# Fitting a minibinder to a DUF6314 protein

The target, a DUF6314 domain-containing protein from Rhodospirillales: MRNPDSVFFISDLKGFLQGSWNLVRTIDDRRARQDGALTGTASFTAAGAELVYQEEGRLVIGDPANPVYAGPVLQSYRYAFPAPPKAEVRFRDGRFFHDLDLSQGLWACTHLCDPDRYAGEFTVLDADRWRVVWTVTGPRKEQTLDSTYRRAL

The starting design, a minibinder of 94 residues: RKEEIEELIEELEDVLEKLDNGEEIEPVSAYIDDEDDDTPISVLVYSYKDGDVPVYGVYFNDGNSPFILVFSLDVEEIKEEIQEVIDRLEELLE

Here is the predicted structure of the unmutated complex.
């Protein structure tokens, strides 16, 4: 049994990413048995040869009808493109986060933020959707962050 | 903006002192936005009861990753995360 059409190849990663995306993320913290959800937008905006990633959303922790926390969140990264299907992703301060190559529509990467390990799995679902799952493990963490991006208009 | 960050640091230090003394904490919730050029700062430190057991939560994001999102039953773990938030805020005052 094969599922060959569930993966969409990207040869021009900058062109694919540039623009605006609707973002939905679930957060599962198994150590504290706490769930979270984020709904918002992400944008990739040109800055010379790079893209600046900005996300803005509303994070809800716990039951949406009676949350433990609900409020705004923001995140930013810098994307450089050393080759058409490839990116290098950095934090705002320039430290390296991870690489990305979606030429095969799938990518796995790891970021070590001692003592924690971030394992990322990227999937291009089609021309207008992609997903990333981050698994965070450490002596005090066991979390999964599952994000789906859908191209906005 | 510096004044808001300094006040937030003082609030977080007060939380650490209460935790050291085994006292219940007051939640800290701050959103510091500088429309001119800086990434907004979001901080949340809280506790809630699951039965008789307090559960602590810390969230911090200054636009630099990694962001901090931690839930714990262990007061010493939460104190360490709160101190990390203070350290990150102090870096922003440089």
């Amino acid at each position: 049994m094969r599922n060959p059409d569930s993966v969409f190849f990207i040869s021009d990663l900058k062109g694919f990413l540039q623009g605006s995306w609707n973002l939905v993320r679930t957060i599962d913290d198994r150590r504290a048995r706490q769930d979270g959800a984020l709904t918002g937008t992400a944008s990739f905006t040109a800055a010379g040869a790079e893209l600046v990633y900005q996300e803005e959303g509303r994070l809800v922790i716990g039951d949406p009808a009676n949350p433990v926390y609900a409020g705004p969140v923001l995140q930013s990264y810098r994307y450089a493109f050393p080759a058409p299907p490839k990116a290098e992703v950095r934090f705002r301060d320039g430290r390296f986060f991870h690489d990305l190559d979606l030429s095969q529509g799938l990518w796995a990467c790891t970021h070590l933020c001692d003592p924690d390990r971030y394992a990322g799995e990227f999937t291009v679902l089609d021309a207008d959707r992609w997903r990333v799952v981050w698994t965070v493990t450490g002596p005090r963490k066991e979390q999964t962050l599952d994000s789906t991006y859908r191209r906005a208009l | 903006r510096k004044e808001e960050i300094e006040e937030l640091i003082e609030e977080l230090e007060d939380v650490l002192e209460k935790l050291d003394n085994g006292e219940e904490i007051e939640p800290v919730s701050a959103y510091i936005d500088d429309e001119d050029d800086d990434t907004p700062i979001s901080v949340l430190v809280y506790s809630y009861k699951d039965g008789d057991v307090p559960v602590y939560g810390v969230y911090f994001n200054d636009g630099n990753s990694p962001f901090i999102l931690v839930f714990s039953l262990d007061v010493e773990e939460i104190k360490e995360e709160i101190q990390e938030v203070i350290d990150r805020l102090e870096e922003l005052l440089e």

The site consists mostly of β-strands. Binder strands lie against the target's Leu59, Ile61, Val68, Tyr69, Val73 and Leu74, while a binder loop reaches target Ile27, Phe91 and Leu145. Glutamates on a binder helix pair with target Arg31 and Arg140. All structures and binding effects here come from calculation, not experiment.

Each mutant is built on and compared with the parent, the best binder so far, and replaces it only by coming out ahead.

## The second strand and the loops near target Arg92

What happens if the binder takes Tyr48→Phe and Ser65→Glu together?

Prediction: The mutant comes out behind. Tyr48 in the parent hydrogen-bonds to target Gln34, and Ser65 grazes target Arg95. Losing a hydroxyl or adding a charge could matter, but the mutant cannot be placed reliably on the target, so the cause stays open.

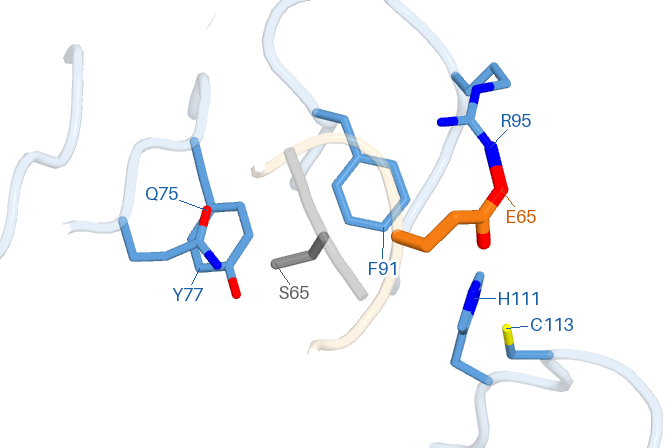
Ser65→Glu near target Gln75, Phe91 and Arg95, with the old side chain gray, the new one orange and target residues blue. In every panel, a dashed line is a polar contact in that particular model; the text follows the consensus of the predictions, so the two can differ.

How does Gly63→Gln, in a binder loop, fare?

Prediction: It comes out about level. Where glycine only brushes the target, glutamine rests against target Gln75 and Arg92 and hydrogen-bonds to the backbone of target Ser76. Added contacts need not improve predicted binding.

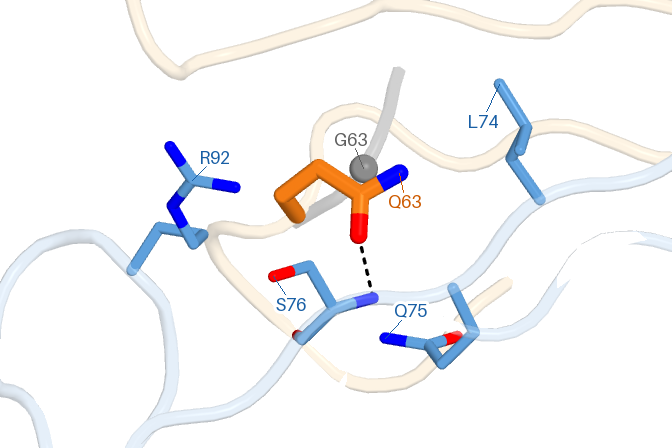
Gly63→Gln beside target Gln75, Ser76 and Arg92.

What about Thr39→Ala with Asp50→Lys?

Prediction: The calculation favors this pair, which joins the parent. Ala39 settles against target Arg92, which threonine hardly reaches. On the second strand, Lys50 hydrogen-bonds to the backbone of target Ala32 and Arg33, whereas aspartate has no lasting partner. A long side chain ending in a hydrogen-bond donor suits backbone carbonyls, though either mutation could account for the gain.

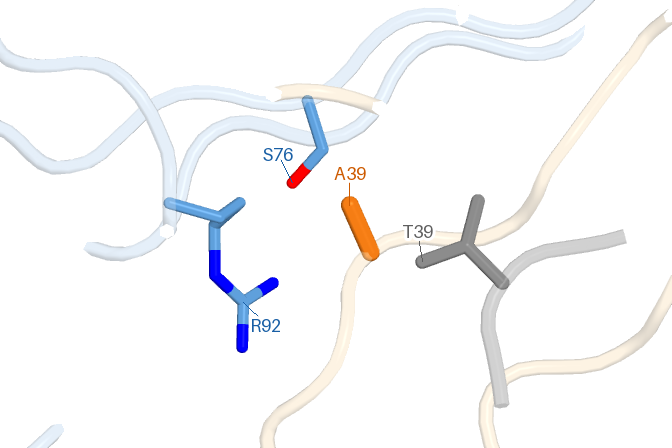
Thr39→Ala beside target Ser76 and Arg92.

Suppose we now make Lys50→Tyr and Gly63→Met?

Prediction: Together they are predicted to diminish binding. Met63 adds packing against target Leu74, Gln75 and Arg92, but Tyr50 gives up lysine's hydrogen bonds, and binder Ser42 leaves target Leu74. Since position 63 tolerates glutamine, the lost lysine is the likelier cause.

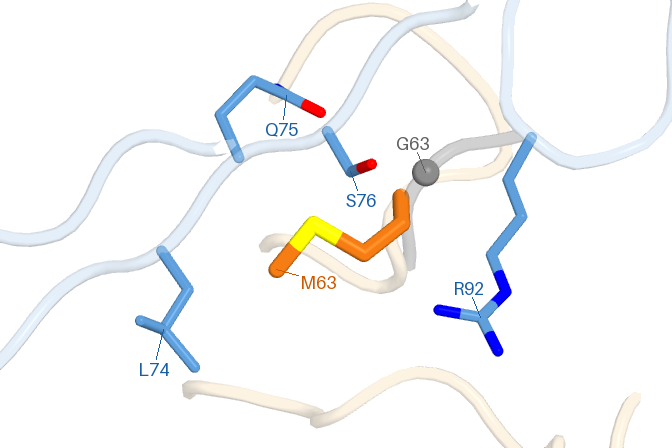
Gly63→Met with target Leu74, Gln75 and Arg92.

What follows from Asn61→Asp and Glu81→Gln, which leave the net charge unchanged?

Prediction: This mutant is disfavored. Asp61 still touches target Gln75 but loses the hydrogen bonds to it and to the backbone of target Leu74, perhaps because aspartate lacks asparagine's donor group. On the helix, Gln81 cannot keep the salt bridge to target Arg140. Either loss may contribute.

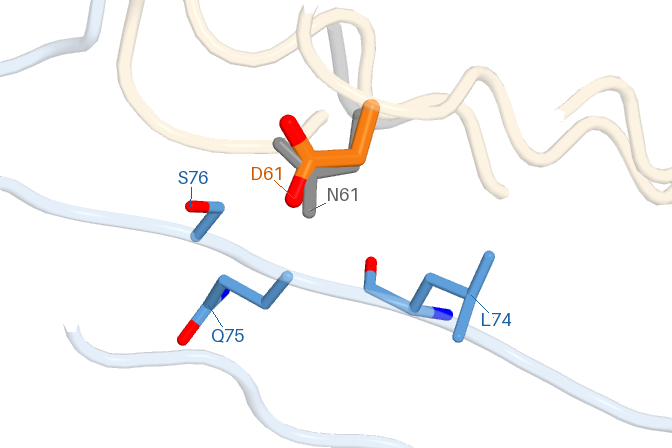
Asn61→Asp beside target Leu74, Gln75 and Ser76.

Where do Ser42→Thr and Lys50→Gly, both on the second strand, leave the design?

Prediction: Far behind the parent. Ser42 normally lies against target Leu74, and Lys50 bonds to the target backbone, but the mutant gives no dependable complex to compare. Threonine may crowd its neighbors, while glycine removes the lysine's reach and may loosen the strand.

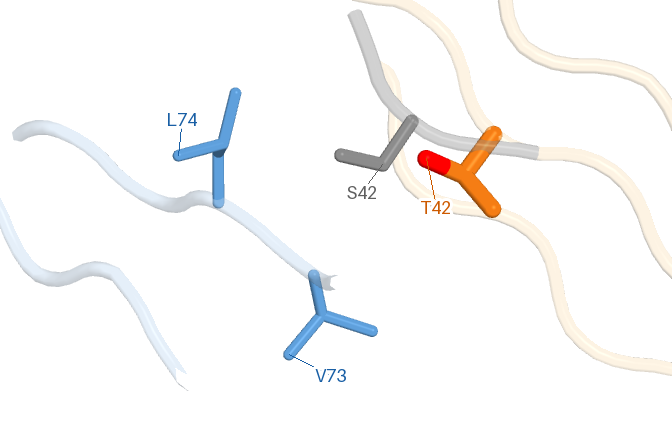
Ser42→Thr next to target Val73 and Leu74.

## The rim and the aromatic contacts

What do you expect from Gly51→Glu with Ser65→Arg?

Prediction: The mutant comes out far ahead, and both mutations are carried forward. Their own contacts hardly explain it: Glu51 has no regular partner, and Arg65 only skims target Tyr77 and Phe91. Elsewhere, binder Tyr48, Pro66 and Phe67 gain packing against target Ile61, Phe97 and Arg25, respectively, while binder Asn61 loses its hydrogen bonds. The benefit may come from a shift in how the binder sits.

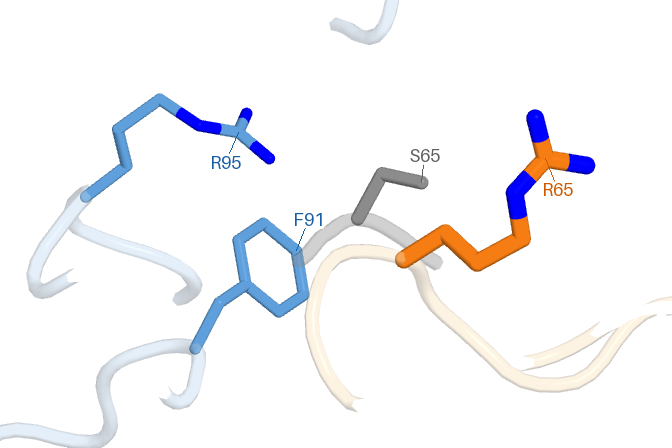
Ser65→Arg near target Phe91 and Arg95.

And Arg1→Tyr, at the binder's amino terminus?

Prediction: The calculation disfavors it. Neither residue holds a contact with the target. Other contacts are traded, with binder Tyr46 and Tyr48 losing target Tyr69 and Ile61 while binder Asp37 gains a salt bridge to target Arg92, but nothing local explains the result.

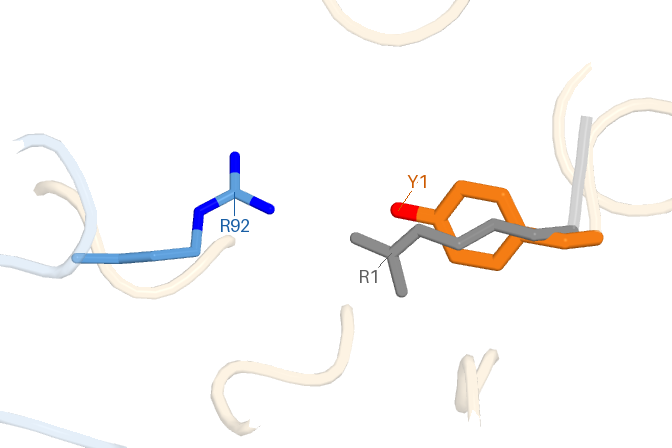
Arg1→Tyr, with target Arg92 drawn.

How does the second strand respond to Leu44→Tyr and Tyr48→Phe?

Prediction: Binding is expected to diminish. Tyr44 keeps leucine's contact with target Tyr69 and adds a hydrogen bond to the backbone of target Pro72. Phe48 retains its packing but loses the hydrogen bond to target Gln34, and binder Ser42 lets go of target Leu74. Extra bulk at 44, the missing hydroxyl at 48, or both may be responsible.

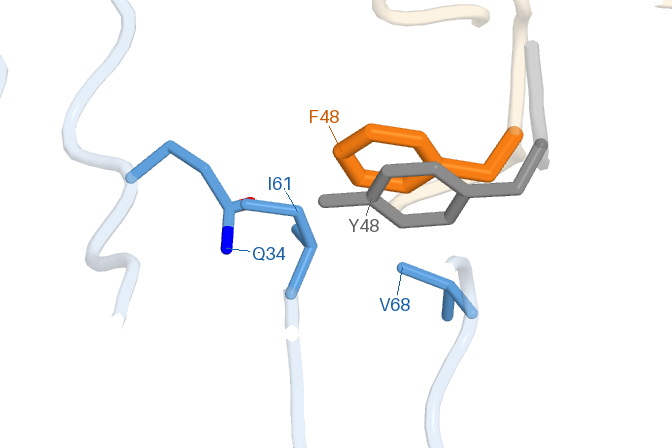
Tyr48→Phe among target Gln34, Ile61 and Val68.

What does Asp37→Thr do?

Prediction: Modelled binding is essentially unchanged. The backbone of Asp37 hydrogen-bonds to target Arg92, while Thr37 makes no persistent contact, suggesting that this bond is dispensable.

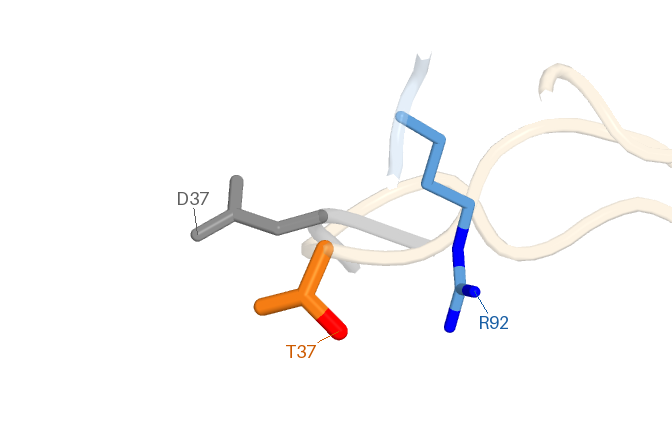
Asp37→Thr near target Arg92.

Which way does Arg65→Ile move the design?

Prediction: It falls behind. Isoleucine, like arginine, makes only glancing contacts near target Phe91. Binder Phe67 gains target Tyr118, but binder Ser42 and Tyr59 lose contacts with target Leu74, and binder Tyr48 loses target Ile61. Position 65 seems to act indirectly, perhaps through the shape of its loop.

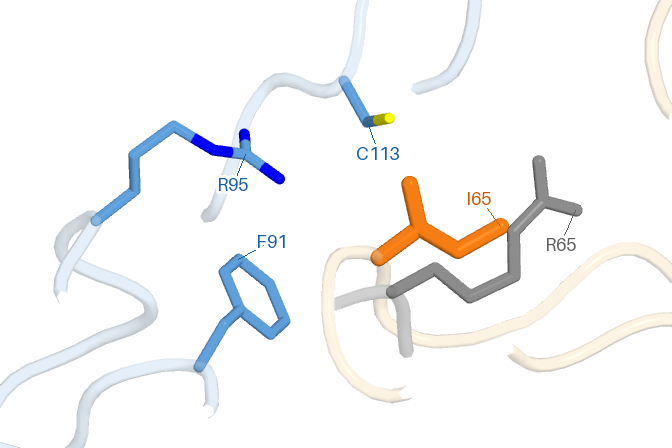
Arg65→Ile near target Phe91, Arg95 and Cys113.

What if Asp37→Val is paired with Val70→Ala?

Prediction: The pair is disfavored by the calculation. Val37 loses the bond to target Arg92, Ala70 loses a faint touch on target Lys141, and binder Phe67 leaves target Gln75. Thr37 sheds the same bond without cost, so suspicion falls on valine's fit in the loop or on alanine, a poorer strand former, at 70.

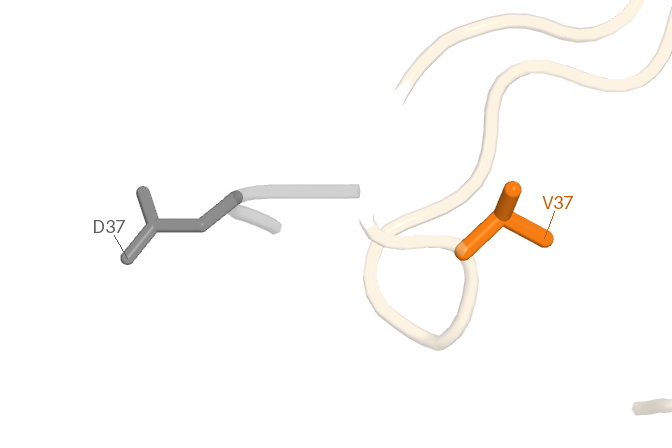
Asp37→Val, with the old binder laid onto the new pose and no target residue near enough to draw.

## The strand face and the loop around binder Phe67

What is the effect of Tyr46→Phe?

Prediction: It is predicted to boost binding greatly, and the mutant becomes the parent. Tyr46 rests against target Tyr69; Phe46 keeps that contact and also reaches target Leu59 and Ile61. Neighboring binder Leu44 gains target Gly71, Pro72 and Val73. A hydroxyl is costly to bury without a partner, so removing it plausibly lets the ring settle into this nonpolar patch.

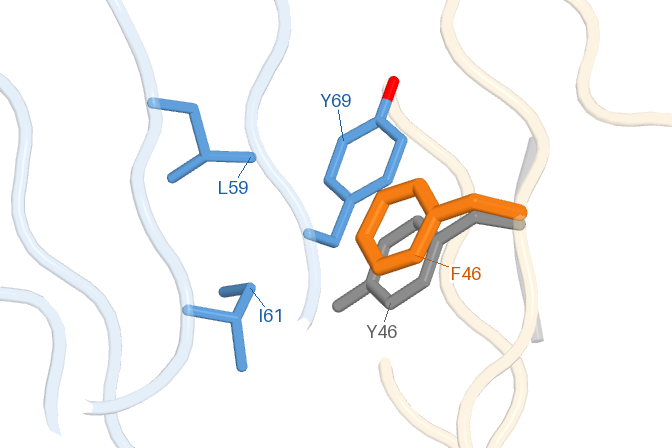
Tyr46→Phe with target Leu59, Ile61 and Tyr69.

How does Asn61→Asp fare in this parent, alongside Val70→Ile?

Prediction: The result is roughly a tie. Asp61 lies against target Gln75 as asparagine does, and Ile70, like valine, only brushes target Lys141. Asn61 has already lost its hydrogen bonds to the target, so there may be less to forfeit than in the earlier Asp61 mutant, which also lacks Glu81.

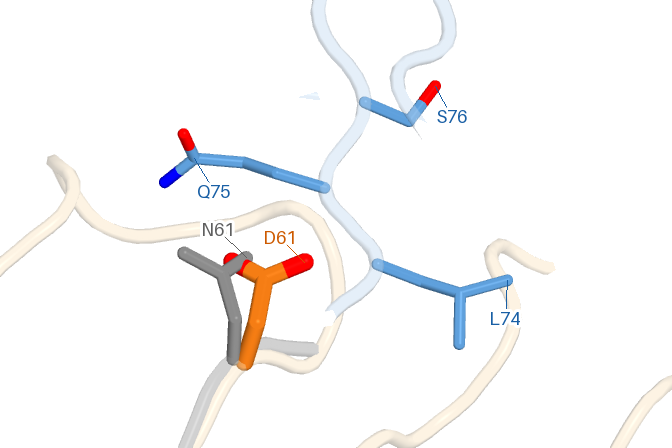
Asn61→Asp with target Leu74, Gln75 and Ser76.

What comes of Tyr31→Trp with Phe67→Met?

Prediction: The calculation has no real preference. Trp31 keeps target Leu74 and adds target Pro72. Met67 holds target Arg25 and Leu145 and gains a backbone hydrogen bond to target Tyr77, but gives up target Ile27, Leu38 and Gln75. Gains and losses may cancel, or both mutations may be neutral.

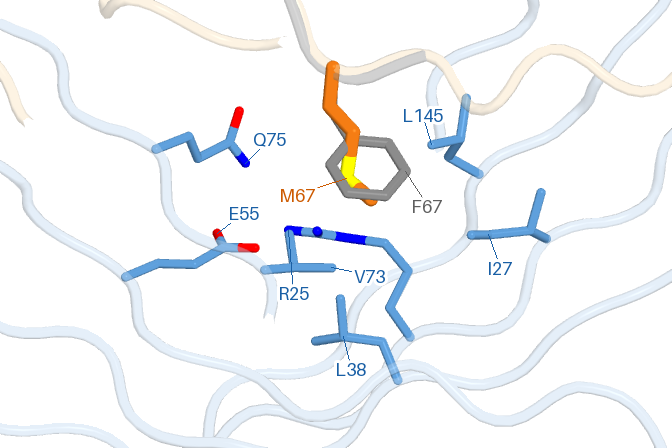
Phe67→Met among target Arg25, Ile27, Leu38, Gln75 and Leu145.

Where would you place Gly63→Asn with Phe71→Ile?

Prediction: This mutant is strongly disfavored. Asn63 adds hydrogen bonds to target Gln75 and Ser76. Ile71 keeps target Gln34 and Ile61 and adds target Ala32, but loses target Asp29 and a backbone hydrogen bond to target Arg31. Binder Ser42 also parts from target Leu74. Because Gln63 is tolerated, the lost ring is the stronger suspect, though it is not tested alone.

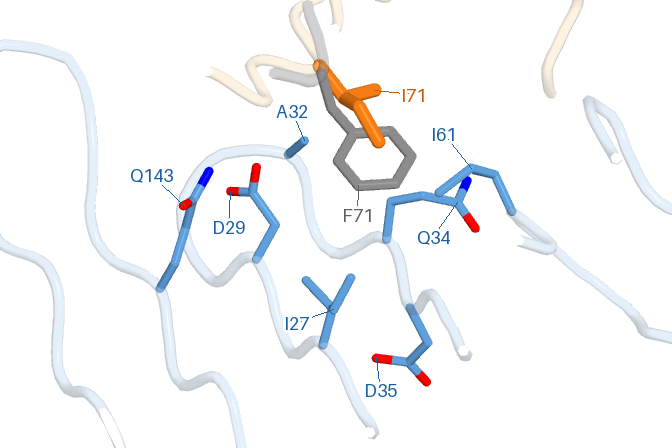
Phe71→Ile near target Asp29, Ala32, Gln34 and Ile61.

What happens with Leu44→Arg?

Prediction: Computed binding diminishes sharply. Arginine keeps target Tyr69 and Pro72, even hydrogen-bonding to the proline's backbone, but loses leucine's contacts with target Gly71 and Val73. Binder Phe46 also slips off target Leu59. A long, charged side chain probably disrupts the close nonpolar fit.

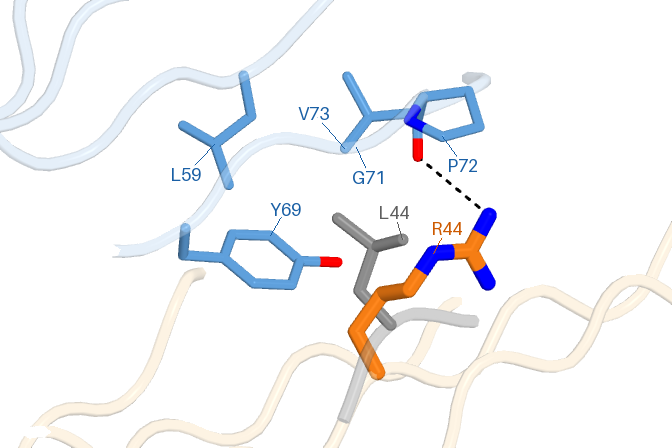
Leu44→Arg with target Tyr69, Gly71, Pro72 and Val73.

And Leu44→Val combined with Tyr59→Trp?

Prediction: The pair comes out far behind. Of leucine's partners, Val44 retains only target Tyr69. Trp59 still meets target Val73 but lacks tyrosine's hydrogen bond to the backbone of target Leu74, and binder Phe46 again loses target Leu59. Valine may be too short, tryptophan too bulky, or both.

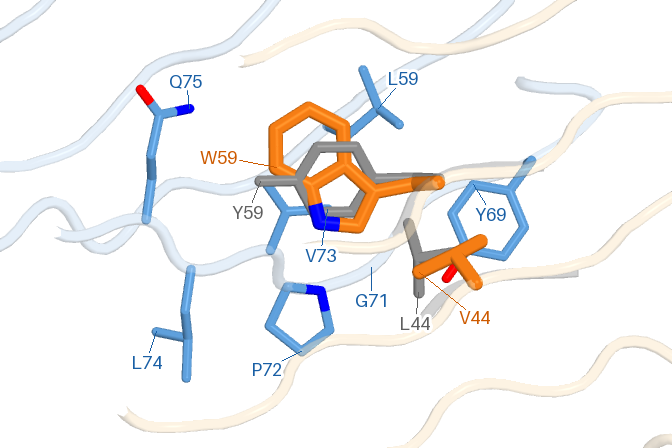
Leu44→Val and Tyr59→Trp beside target Leu59, Tyr69, Val73 and Leu74.

## The whole interface

The best design carries Thr39→Ala, Tyr46→Phe, Asp50→Lys, Gly51→Glu and Ser65→Arg. It comes out far ahead of the start in the prediction, with a confidently modelled interface.

Its sequence: RKEEIEELIEELEDVLEKLDNGEEIEPVSAYIDDEDDDAPISVLVFSYKKEDVPVYGVYFNDGNRPFILVFSLDVEEIKEEIQEVIDRLEELLE

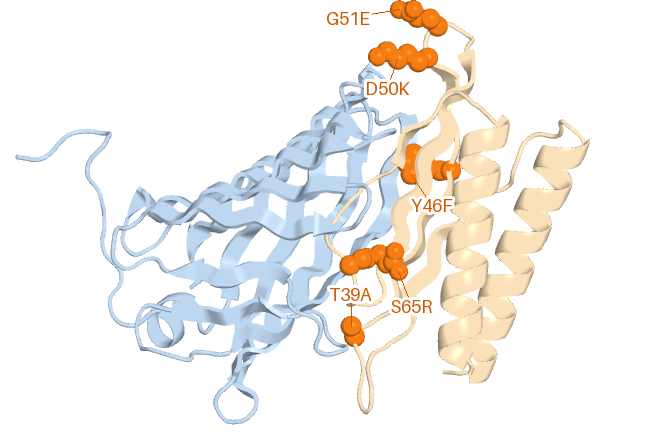
The final complex, with the target pale blue, the binder pale orange and side chains that differ from the start as orange spheres.

So what does this target want from a binder? The predictions most clearly favor well-fitted nonpolar side chains on the second strand: Phe46 against target Leu59, Ile61 and Tyr69, and Leu44 against target Tyr69 and Gly71 to Val73. They also appear to favor an aromatic ring at binder position 71, while position 67, against target Arg25 and Leu145, accepts phenylalanine or, alongside Trp31, methionine.

Around this core, the favored design keeps polar groups that have partners. Binder Ser42 and Tyr59 bond to the backbone of target Leu74, binder Tyr48 to target Gln34, and binder Lys50 to the backbone of target Arg33, although the evidence for each comes from paired mutations. Binder Glu77 and Glu80 form salt bridges with target Arg140 but are never varied. In the binder's loops, the favored design has Ala39, Glu51 and Arg65, and single mutations at 37 and 63 make little difference.

The predictions argue against arginine at 44, a hydroxyl on the ring at 46 and isoleucine at 65, and, less directly, against resizing Leu44 or giving up Lys50. They also caution against judging a side chain by its own new contacts, since several mutants that gain a hydrogen bond lose packing elsewhere and come out behind.